Interviewer: The binder covers a face of its target where a helix rich in aromatic residues meets short strands and lysine-bearing loops. The target is a bacterial HicA family toxin from a type II toxin-antitoxin system, and the binder is a nanobody, numbered sequentially rather than by an antibody scheme.

Target: MTSVEKLFDRFLNCPSGLRYVEIERVLIYVGFQKILAKGSHVKFKHCNLKSDLIIPVHGNDCKSFYKIYVAKIVKKLMYEKSKK

Starting nanobody: DVQLVESGGGLVQPGGSLRLSCAYSGSISGDYIMDWYRQAPGKERELVAGILTLADSPADSTNYADSVKGRFTISRDSAKNTVYLQMNSLKPEDTAVYYCNAQVDIDDDYYAYWGQGTQVTVSS

Predicted starting complex, target first:
């Protein structure tokens, strides 16, 4: 299992244990594109989402509840892909 | 679709209070985040406070920027489809347009919405 695959497993099991930069690596790994880093938030686009994800970042990290919410979105995205 | 309408802005003296409302229309059936951002003239939009509601959890989680902790309180009233920002001990540096932002799950799709903003001016 590659390092990013191990990181993805950690993200799915315990997203709040990851730093923001690790969240970003996982999002890129699963097909998100970082499209805007302006002000206090970063946006991520995915071809299977109707809207961009918005993650507020302060310093080098974001609050845990954004990590938890983003993990729920990614899980749902992966489930919908497997059904099709 | 969801529409967000902010209200409650205005002119207030330093040390005063305001309560902002973000009323949302439409149906929100799943998990969601409601955030308040603010933008002063010539500056970037910055996070002020946020509230996370999970459908499978009895309690909301809240988040505050360091600059507003202890002065601002975010809350919600789901019966009124409204999220509030109670702003106490206001300072001139709180002067900005305040926007609400929703990140919501509707029918297994993810959506993000922004309101039009409400002006808050703190001046003597």
């Amino acid at each position: 299992m590659t390092s990013v695959e191990k990181l993805f497993d950690r993200f799915l099991n315990c997203p709040s244990g990851l730093r923001y930069v690790e969240i970003e690596r996982v999002l890129i790994y699963v097909g998100f594109q970082k499209i805007l880093a302006k002000g206090s938030h970063v946006k991520f686009k995915h071809c299977n989402l109707k809207s961009d994800l918005i993650i507020p970042v302060h310093g080098n990290d974001c609050k845990s509840f954004y990590k938890i919410y983003v993990a729920k979105i990614v899980k749902k995205l992966m489930y919908e892909k497997s059904k099709k | 679709d969801v529409q967000l309408v902010e209200s409650g802005g205005g002119l207030v003296q330093p040390g005063g209070s305001l309560r902002l409302s973000c009323a949302y229309s439409g149906s929100i059936s799943g998990d969601y985040i409601m955030d308040w951002y603010r933008q002063a003239p010539g500056k970037e939009r910055e996070l002020v406070a946020g509230i996370l509601t999970l459908a499978d959890s009895p309690a909301d989680s809240t988040n505050y920027a360091d600059s507003v902790k202890g002065r601002f309180t975010i809350s919600r009233d789901s019966a009124k489809n409204t999220v509030y920002l109670q702003m106490n001990s206001l300072k001139p540096e709180d002067t900005a347009v305040y926007y609400c932002n929703a990140q919501v799950d509707i029918d297994d799709d993810y959506y993000a919405y922004w309101g039009q903003g409400t002006q808050v001016t703190v001046s003597s």

What kind of evidence is there?

Designer: Every structure and outcome here is computed, with no measured affinity behind it.

Interviewer: The first mutant has I33F in CDR1 and L52M in CDR2. What do the original residues touch?

Designer: Both rest on target F65 and Y69, and I33 also reaches Y66. The mutant is predicted to bind far worse than the start, with no reliable pose. Phenylalanine may crowd the helix, but either substitution could be responsible.

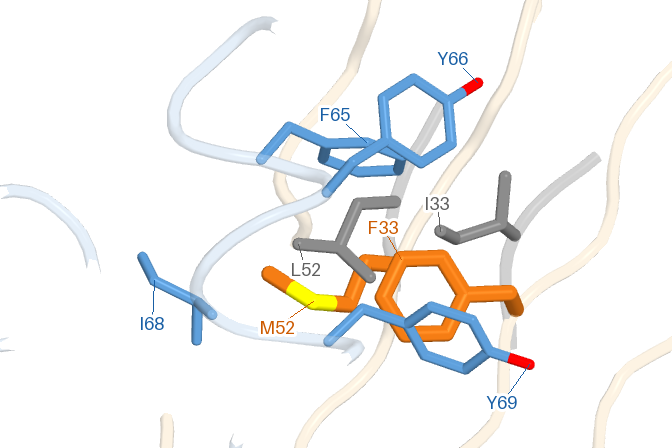
I33F and L52M near target F65, Y66 and Y69, with old side chains gray, new ones orange and target residues blue. In every panel, a dashed line is a polar contact in that particular model; the discussion ignores those that don't recur across predictions.

Interviewer: What about D31Q in CDR1 with Y110F in CDR3?

Designer: D31 touches target Y69 and forms a salt bridge with K72, while Y110 lies against target L49, S51, L53, Y69 and I73. The modelled interaction gets much weaker, and the placement is uncertain. Neutral glutamine cannot keep the salt bridge, which may be the cost.

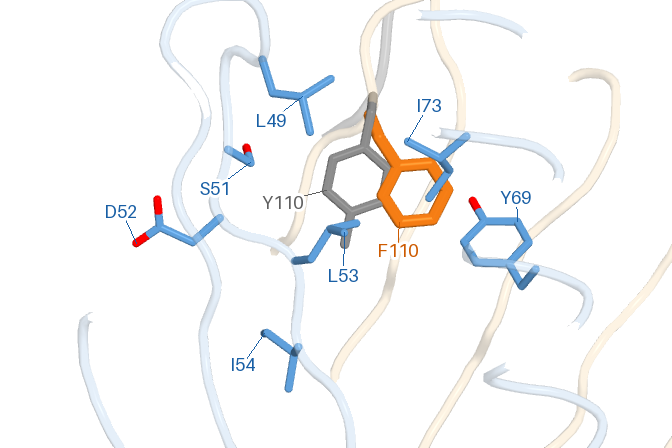
Y110F, overlaid on the earlier pose, near target L49, L53, Y69 and I73.

Interviewer: And A112W alone, in CDR3?

Designer: A112 makes a backbone hydrogen bond to target S51. This mutant comes out far behind in the prediction, without a dependable pose. Tryptophan probably lacks room where the chains run so close.

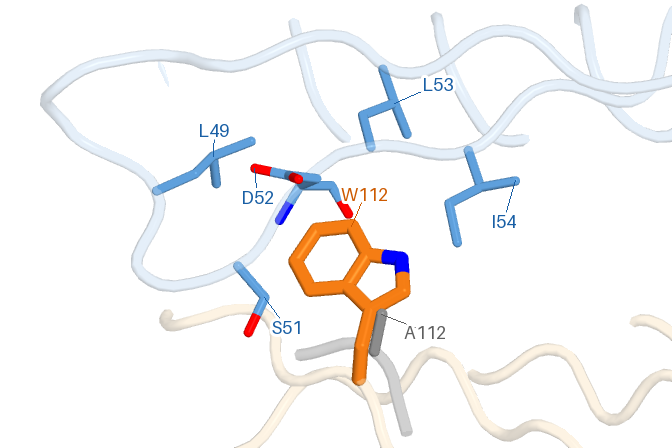
A112W beside target S51, D52 and I54.

Interviewer: How does G50L in CDR2 fare with D108S in CDR3?

Designer: G50 grazes target F65, and D108 sits near the like-charged target E80. Predicted binding is much worse, and no convincing complex forms. Any relief of repulsion may be outweighed by forcing leucine into a glycine's space.

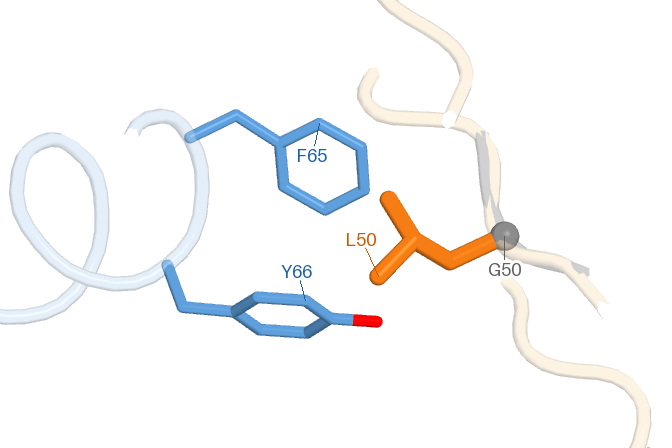
G50L, overlaid on the earlier pose, near target F65 and Y66.

Interviewer: Suppose D35L in CDR1 joins Q103W in CDR3.

Designer: D35 hydrogen-bonds to target Y66. Q103 lies on target I54, bonds to its backbone, and uses its own backbone to bond to Y69. The modelled interaction weakens sharply, leaving no trustworthy pose. Both substitutions remove side chains that seem well placed for hydrogen bonding.

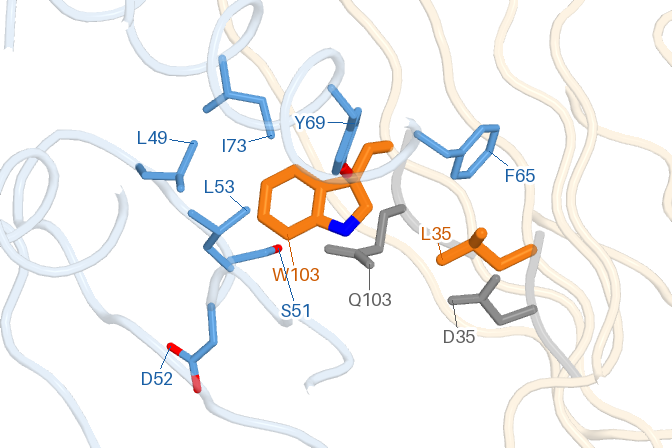
Q103W and D35L with target L53, F65, Y69 and I73.

Interviewer: What happens with Y110S and A112N?

Designer: These replace the ring among target L49, L53, Y69 and I73, and the alanine bonded to S51. The mutant is predicted to bind worse. S110 hydrogen-bonds to target Y69 and touches I73, while N112 bonds to the target's D52 backbone and meets I54. The new polar contacts probably cannot repay the lost packing on the leucines.

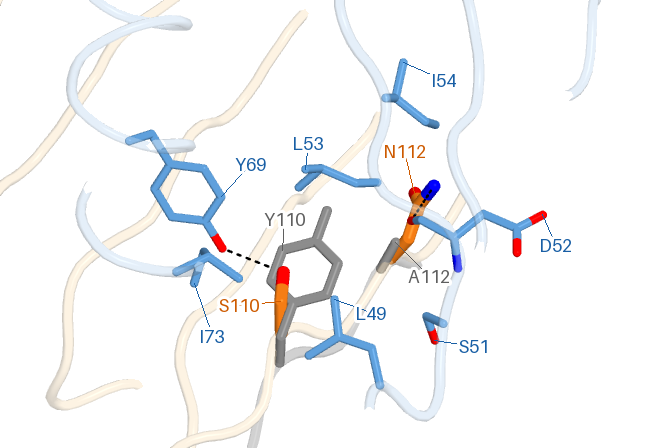
Y110S and A112N near target L49, D52, L53, Y69 and I73.

Interviewer: And D105E with Y110L, both in CDR3?

Designer: D105 forms a salt bridge with target K76, and Y110 fills that same hydrophobic patch. The pair comes out behind in the prediction. E105 keeps the bridge and L110 keeps most of the ring's partners, though framework Y37 loses target H41. Leucine may fill the patch less fully than a ring.

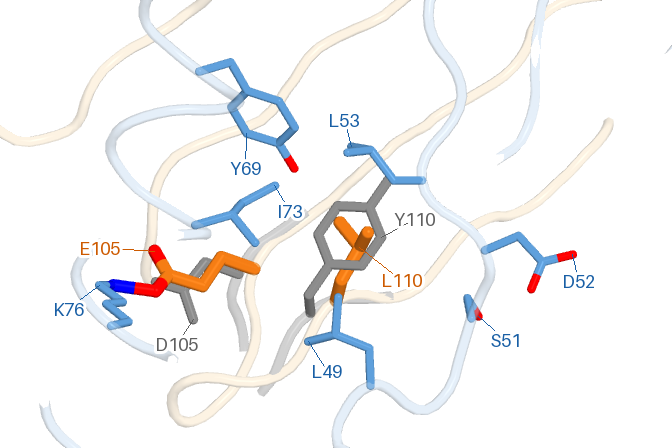
Y110L and D105E near target L49, L53, I73 and K76.

Interviewer: What do I33S and A112D do?

Designer: I33 covers target F65, Y66 and Y69, and A112 bonds to S51. The prediction is for much worse binding, with no settled pose. Serine would leave the aromatics less covered, and aspartate would bring a negative charge near target D52. Either could hurt.

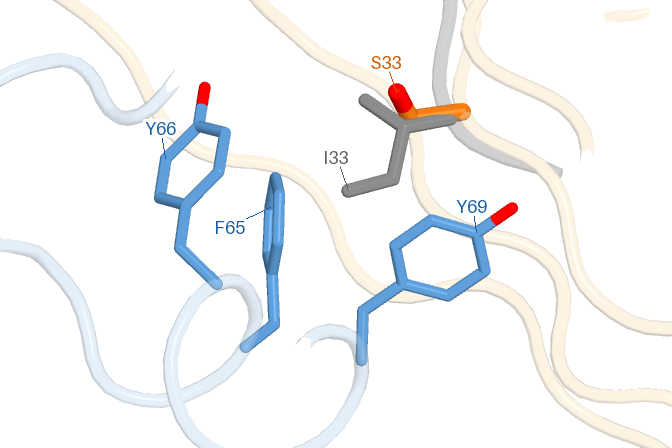
I33S, overlaid on the earlier pose, with target F65, Y66 and Y69.

Interviewer: How about I33Y with G50D?

Designer: I33 sits on those three aromatics, and G50 just brushes target F65. This mutant falls far behind in the prediction and cannot be placed reliably. Extra bulk or a partly buried charge could be responsible.

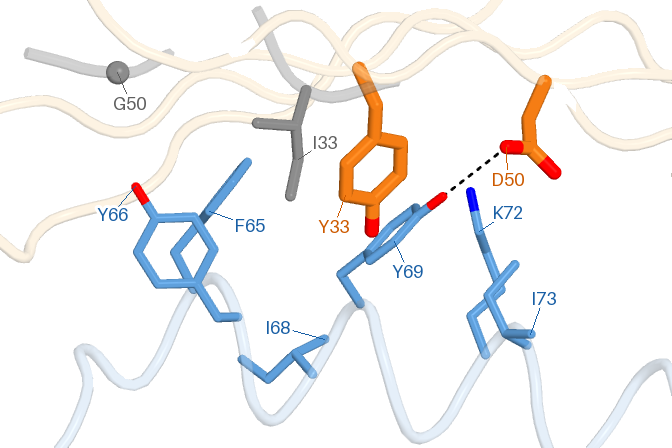
I33Y and G50D near target F65, Y66 and Y69.

Interviewer: Take D108N and Y111D, in CDR3.

Designer: D108 is near target E80, and Y111 leans on target K50. Predicted binding is about unchanged, so the start remains the best design so far. N108 has no lasting contact, while D111 gains a salt bridge with target K50 and a hydrogen bond to S51. Such bonds may be worth little where water competes for them.

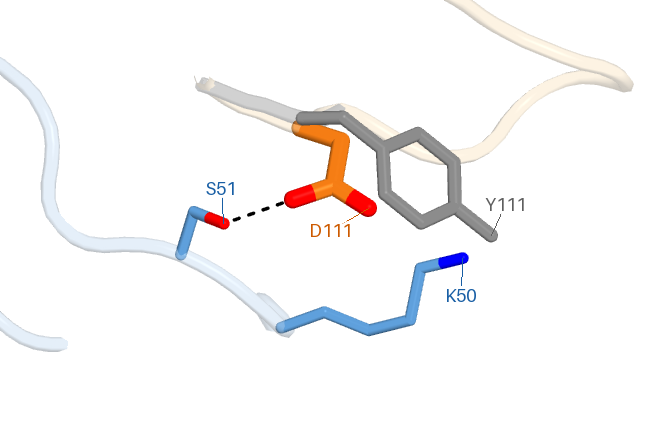
Y111D beside target K50 and S51.

Interviewer: What does Y110F do by itself?

Designer: The tyrosine contacts target L49, S51, L53, Y69 and I73. The modelled interaction gets stronger, and this becomes the best design so far. F110 keeps all those partners, so the mostly nonpolar patch probably prefers the ring without its hydroxyl. It also points to D31Q as the trouble in the earlier pairing.

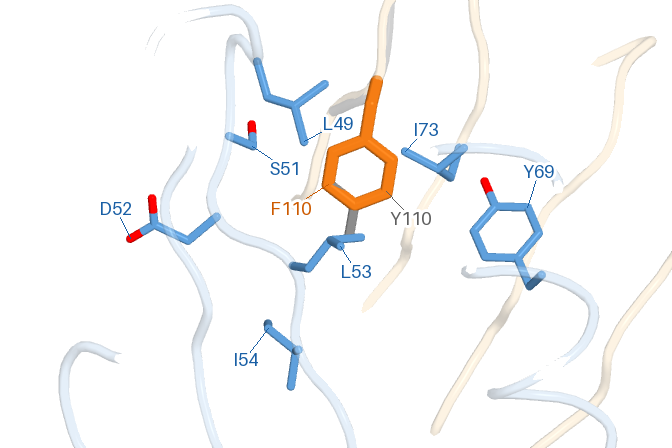
Y110F among target L49, S51, L53, Y69 and I73.

Interviewer: On that background, what about L52I and Y111V?

Designer: L52 rests on target F65 and Y69, and Y111 on target K50. The mutant is predicted to bind worse than the best design so far. I52 keeps both partners, but V111 only skims target S51. Binder D108 loses a salt bridge to target K76 as D109 gains one to K50, so a shift in CDR3 may contribute.

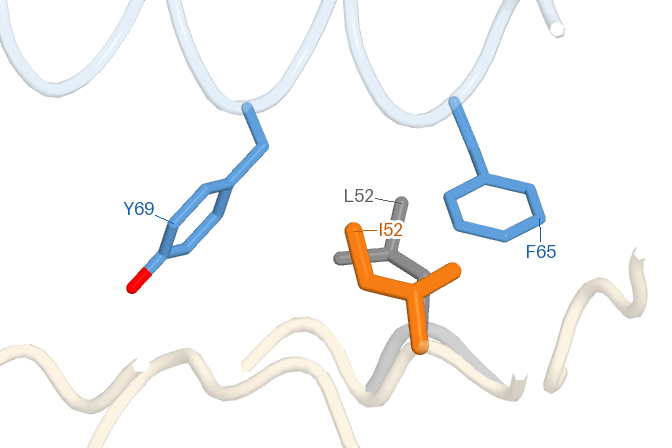
L52I against target F65 and Y69.

Interviewer: And L52W with Q103M?

Designer: L52 touches the same two aromatics, and Q103 bonds to target I54 and Y69. The modelled interaction is much weaker, with no credible pose. Methionine cannot reproduce glutamine's side-chain hydrogen bond, and tryptophan may be too large.

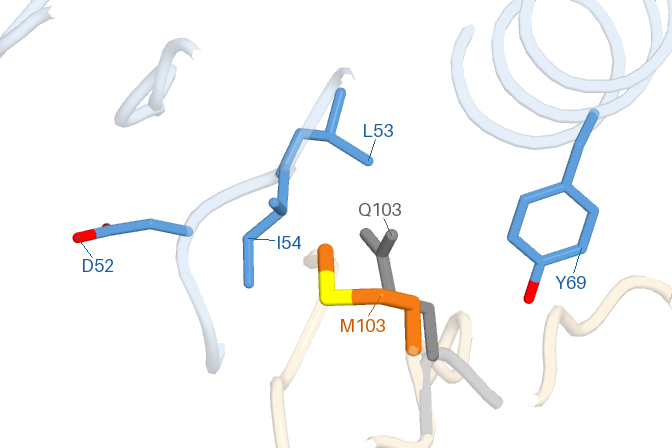
Q103M, overlaid on the earlier pose, near target I54 and Y69.

Interviewer: What comes of L52G and L54F, both in CDR2?

Designer: L52 covers target F65 and Y69, while L54 touches only target K72. The pair comes out ahead in the prediction and is carried forward with Y110F. G52 hardly reaches F65, but F54 now spans target F65, Y69 and K72. Glycine plausibly clears room for the ring, although neither substitution is tested alone.

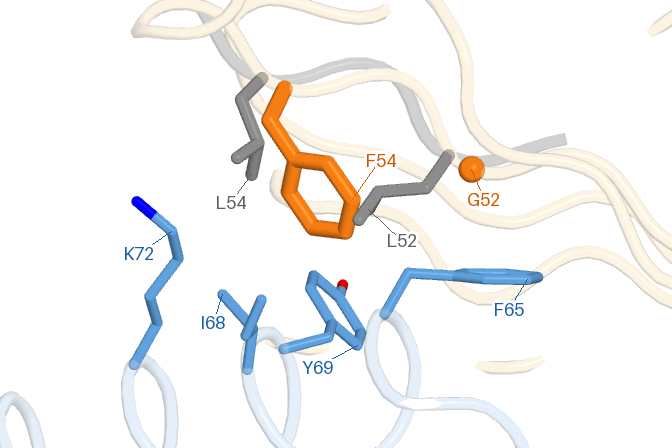
L54F and L52G near target F65, Y69 and K72.

Interviewer: Then S29G in CDR1 with D105R?

Designer: S29 has no stable target contact, and D105 pairs with target K76. This mutant is predicted to bind better, so both substitutions join the best design so far. G29 still makes no steady contact. R105 lies along target Y69 and K72, despite sharing the lysine's charge. Binder V104 gains a backbone hydrogen bond to target Y69, and D108 settles against K76. The added packing may outweigh the repulsion, though glycine could also help by loosening CDR1.

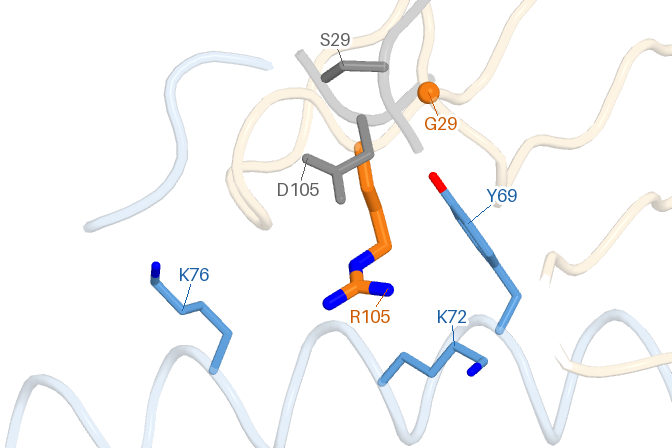
D105R and S29G with target Y69, K72 and K76.

Interviewer: How do I33D and Q103Y fare?

Designer: I33 still covers the three aromatics, and Q103 both touches and bonds to target I54 and Y69. Predicted binding drops steeply, and the pose is unreliable. A charge against the rings and the loss of glutamine's amide are both plausible causes.

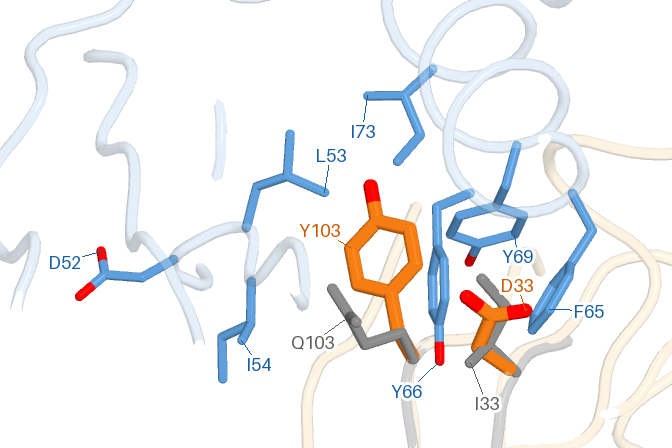
Q103Y and I33D, overlaid on the earlier pose, near target I54, F65, Y66 and Y69.

Interviewer: What about Y111P?

Designer: In the best design so far, Y111 only brushes target K50 and S51. The mutant lands far behind in the prediction, with no dependable pose. Such light contacts do not explain that. Proline probably distorts the backbone between binder F110 and A112.

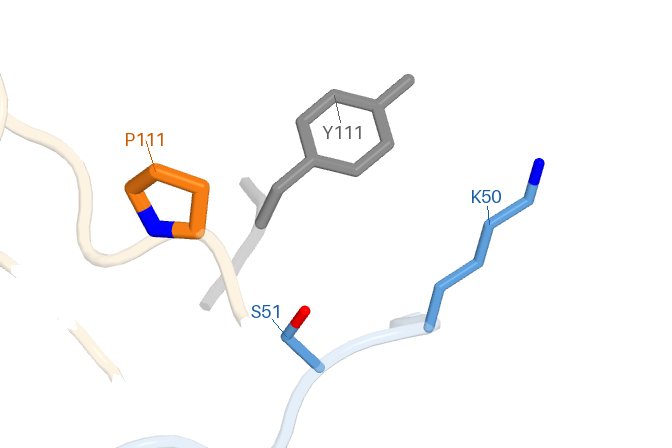
Y111P beside target K50 and S51.

Interviewer: And F110I?

Designer: F110 touches target L49, S51, D52, L53, Y69 and I73. The modelled interaction gets far weaker. I110 gains a backbone hydrogen bond to target S51 but loses D52 and Y69, and binder R105 also leaves Y69. A short, branched side chain apparently cannot span the patch as a flat ring does.

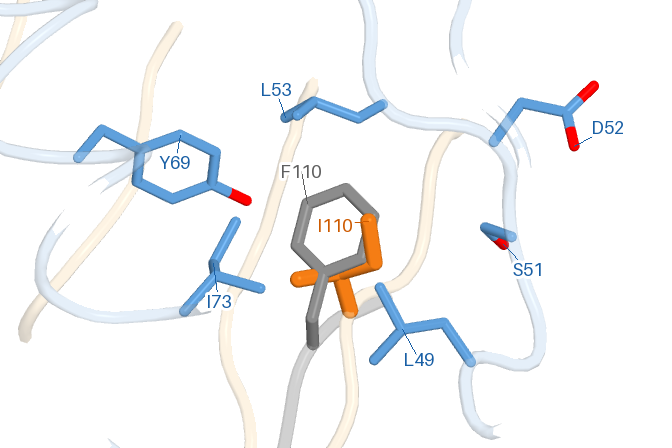
F110I among target L49, L53, Y69 and I73.

Interviewer: What does V104F do, in CDR3?

Designer: V104 contributes a backbone hydrogen bond to target Y69. The mutant is predicted to bind worse. F104 keeps the bond without adding packing, R105 loses target Y69, and the salt bridge to target K76 passes from binder D109 to D108. The ring may simply push the loop out of position.

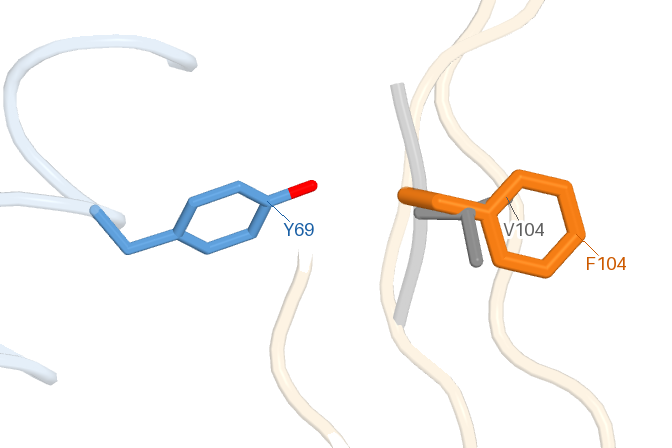
V104F near target Y69.

Interviewer: Which design is best overall?

Designer: The one carrying S29G, L52G, L54F, D105R and Y110F. It has a confidently modelled interface and is predicted to bind far better than the start.

Final nanobody: DVQLVESGGGLVQPGGSLRLSCAYSGSIGGDYIMDWYRQAPGKERELVAGIGTFADSPADSTNYADSVKGRFTISRDSAKNTVYLQMNSLKPEDTAVYYCNAQVRIDDDFYAYWGQGTQVTVSS

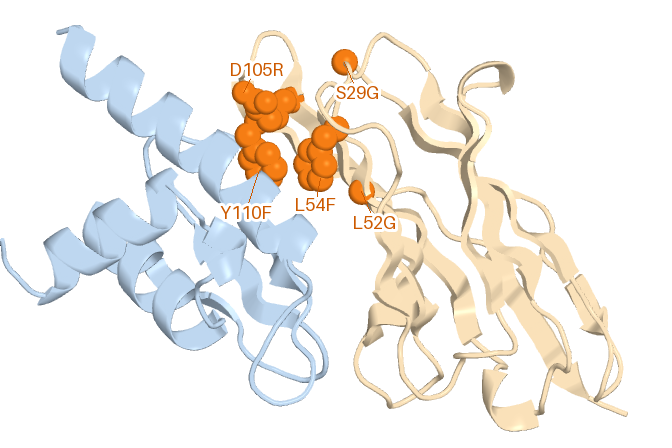
The final complex, with the target pale blue, the binder pale orange and side chains that differ from the start as orange spheres.

Interviewer: What does this target want from a binder?

Designer: The predictions favor nonpolar cover on two patches that share target Y69. Binder F110 fills the one formed with L49, L53 and I73, where a ring without a hydroxyl does best. Binder I33 and F54, with glycine at 52, cover the aromatic helix face around target F65.

The favored design also keeps its polar anchors: binder D35 and N63 to target Y66, Q103 to the I54 backbone, D31 and D56 to K72, and D109 to K76. Arginine at binder 105 is favored in combination with G29.

The predictions argue against smaller side chains at binder 110, bulk at 104 or 112, proline at 111 and neutralizing D31. Every mutant altering binder I33, G50 or Q103 does much worse in the prediction, though always with a second substitution, so those residues are safest left alone.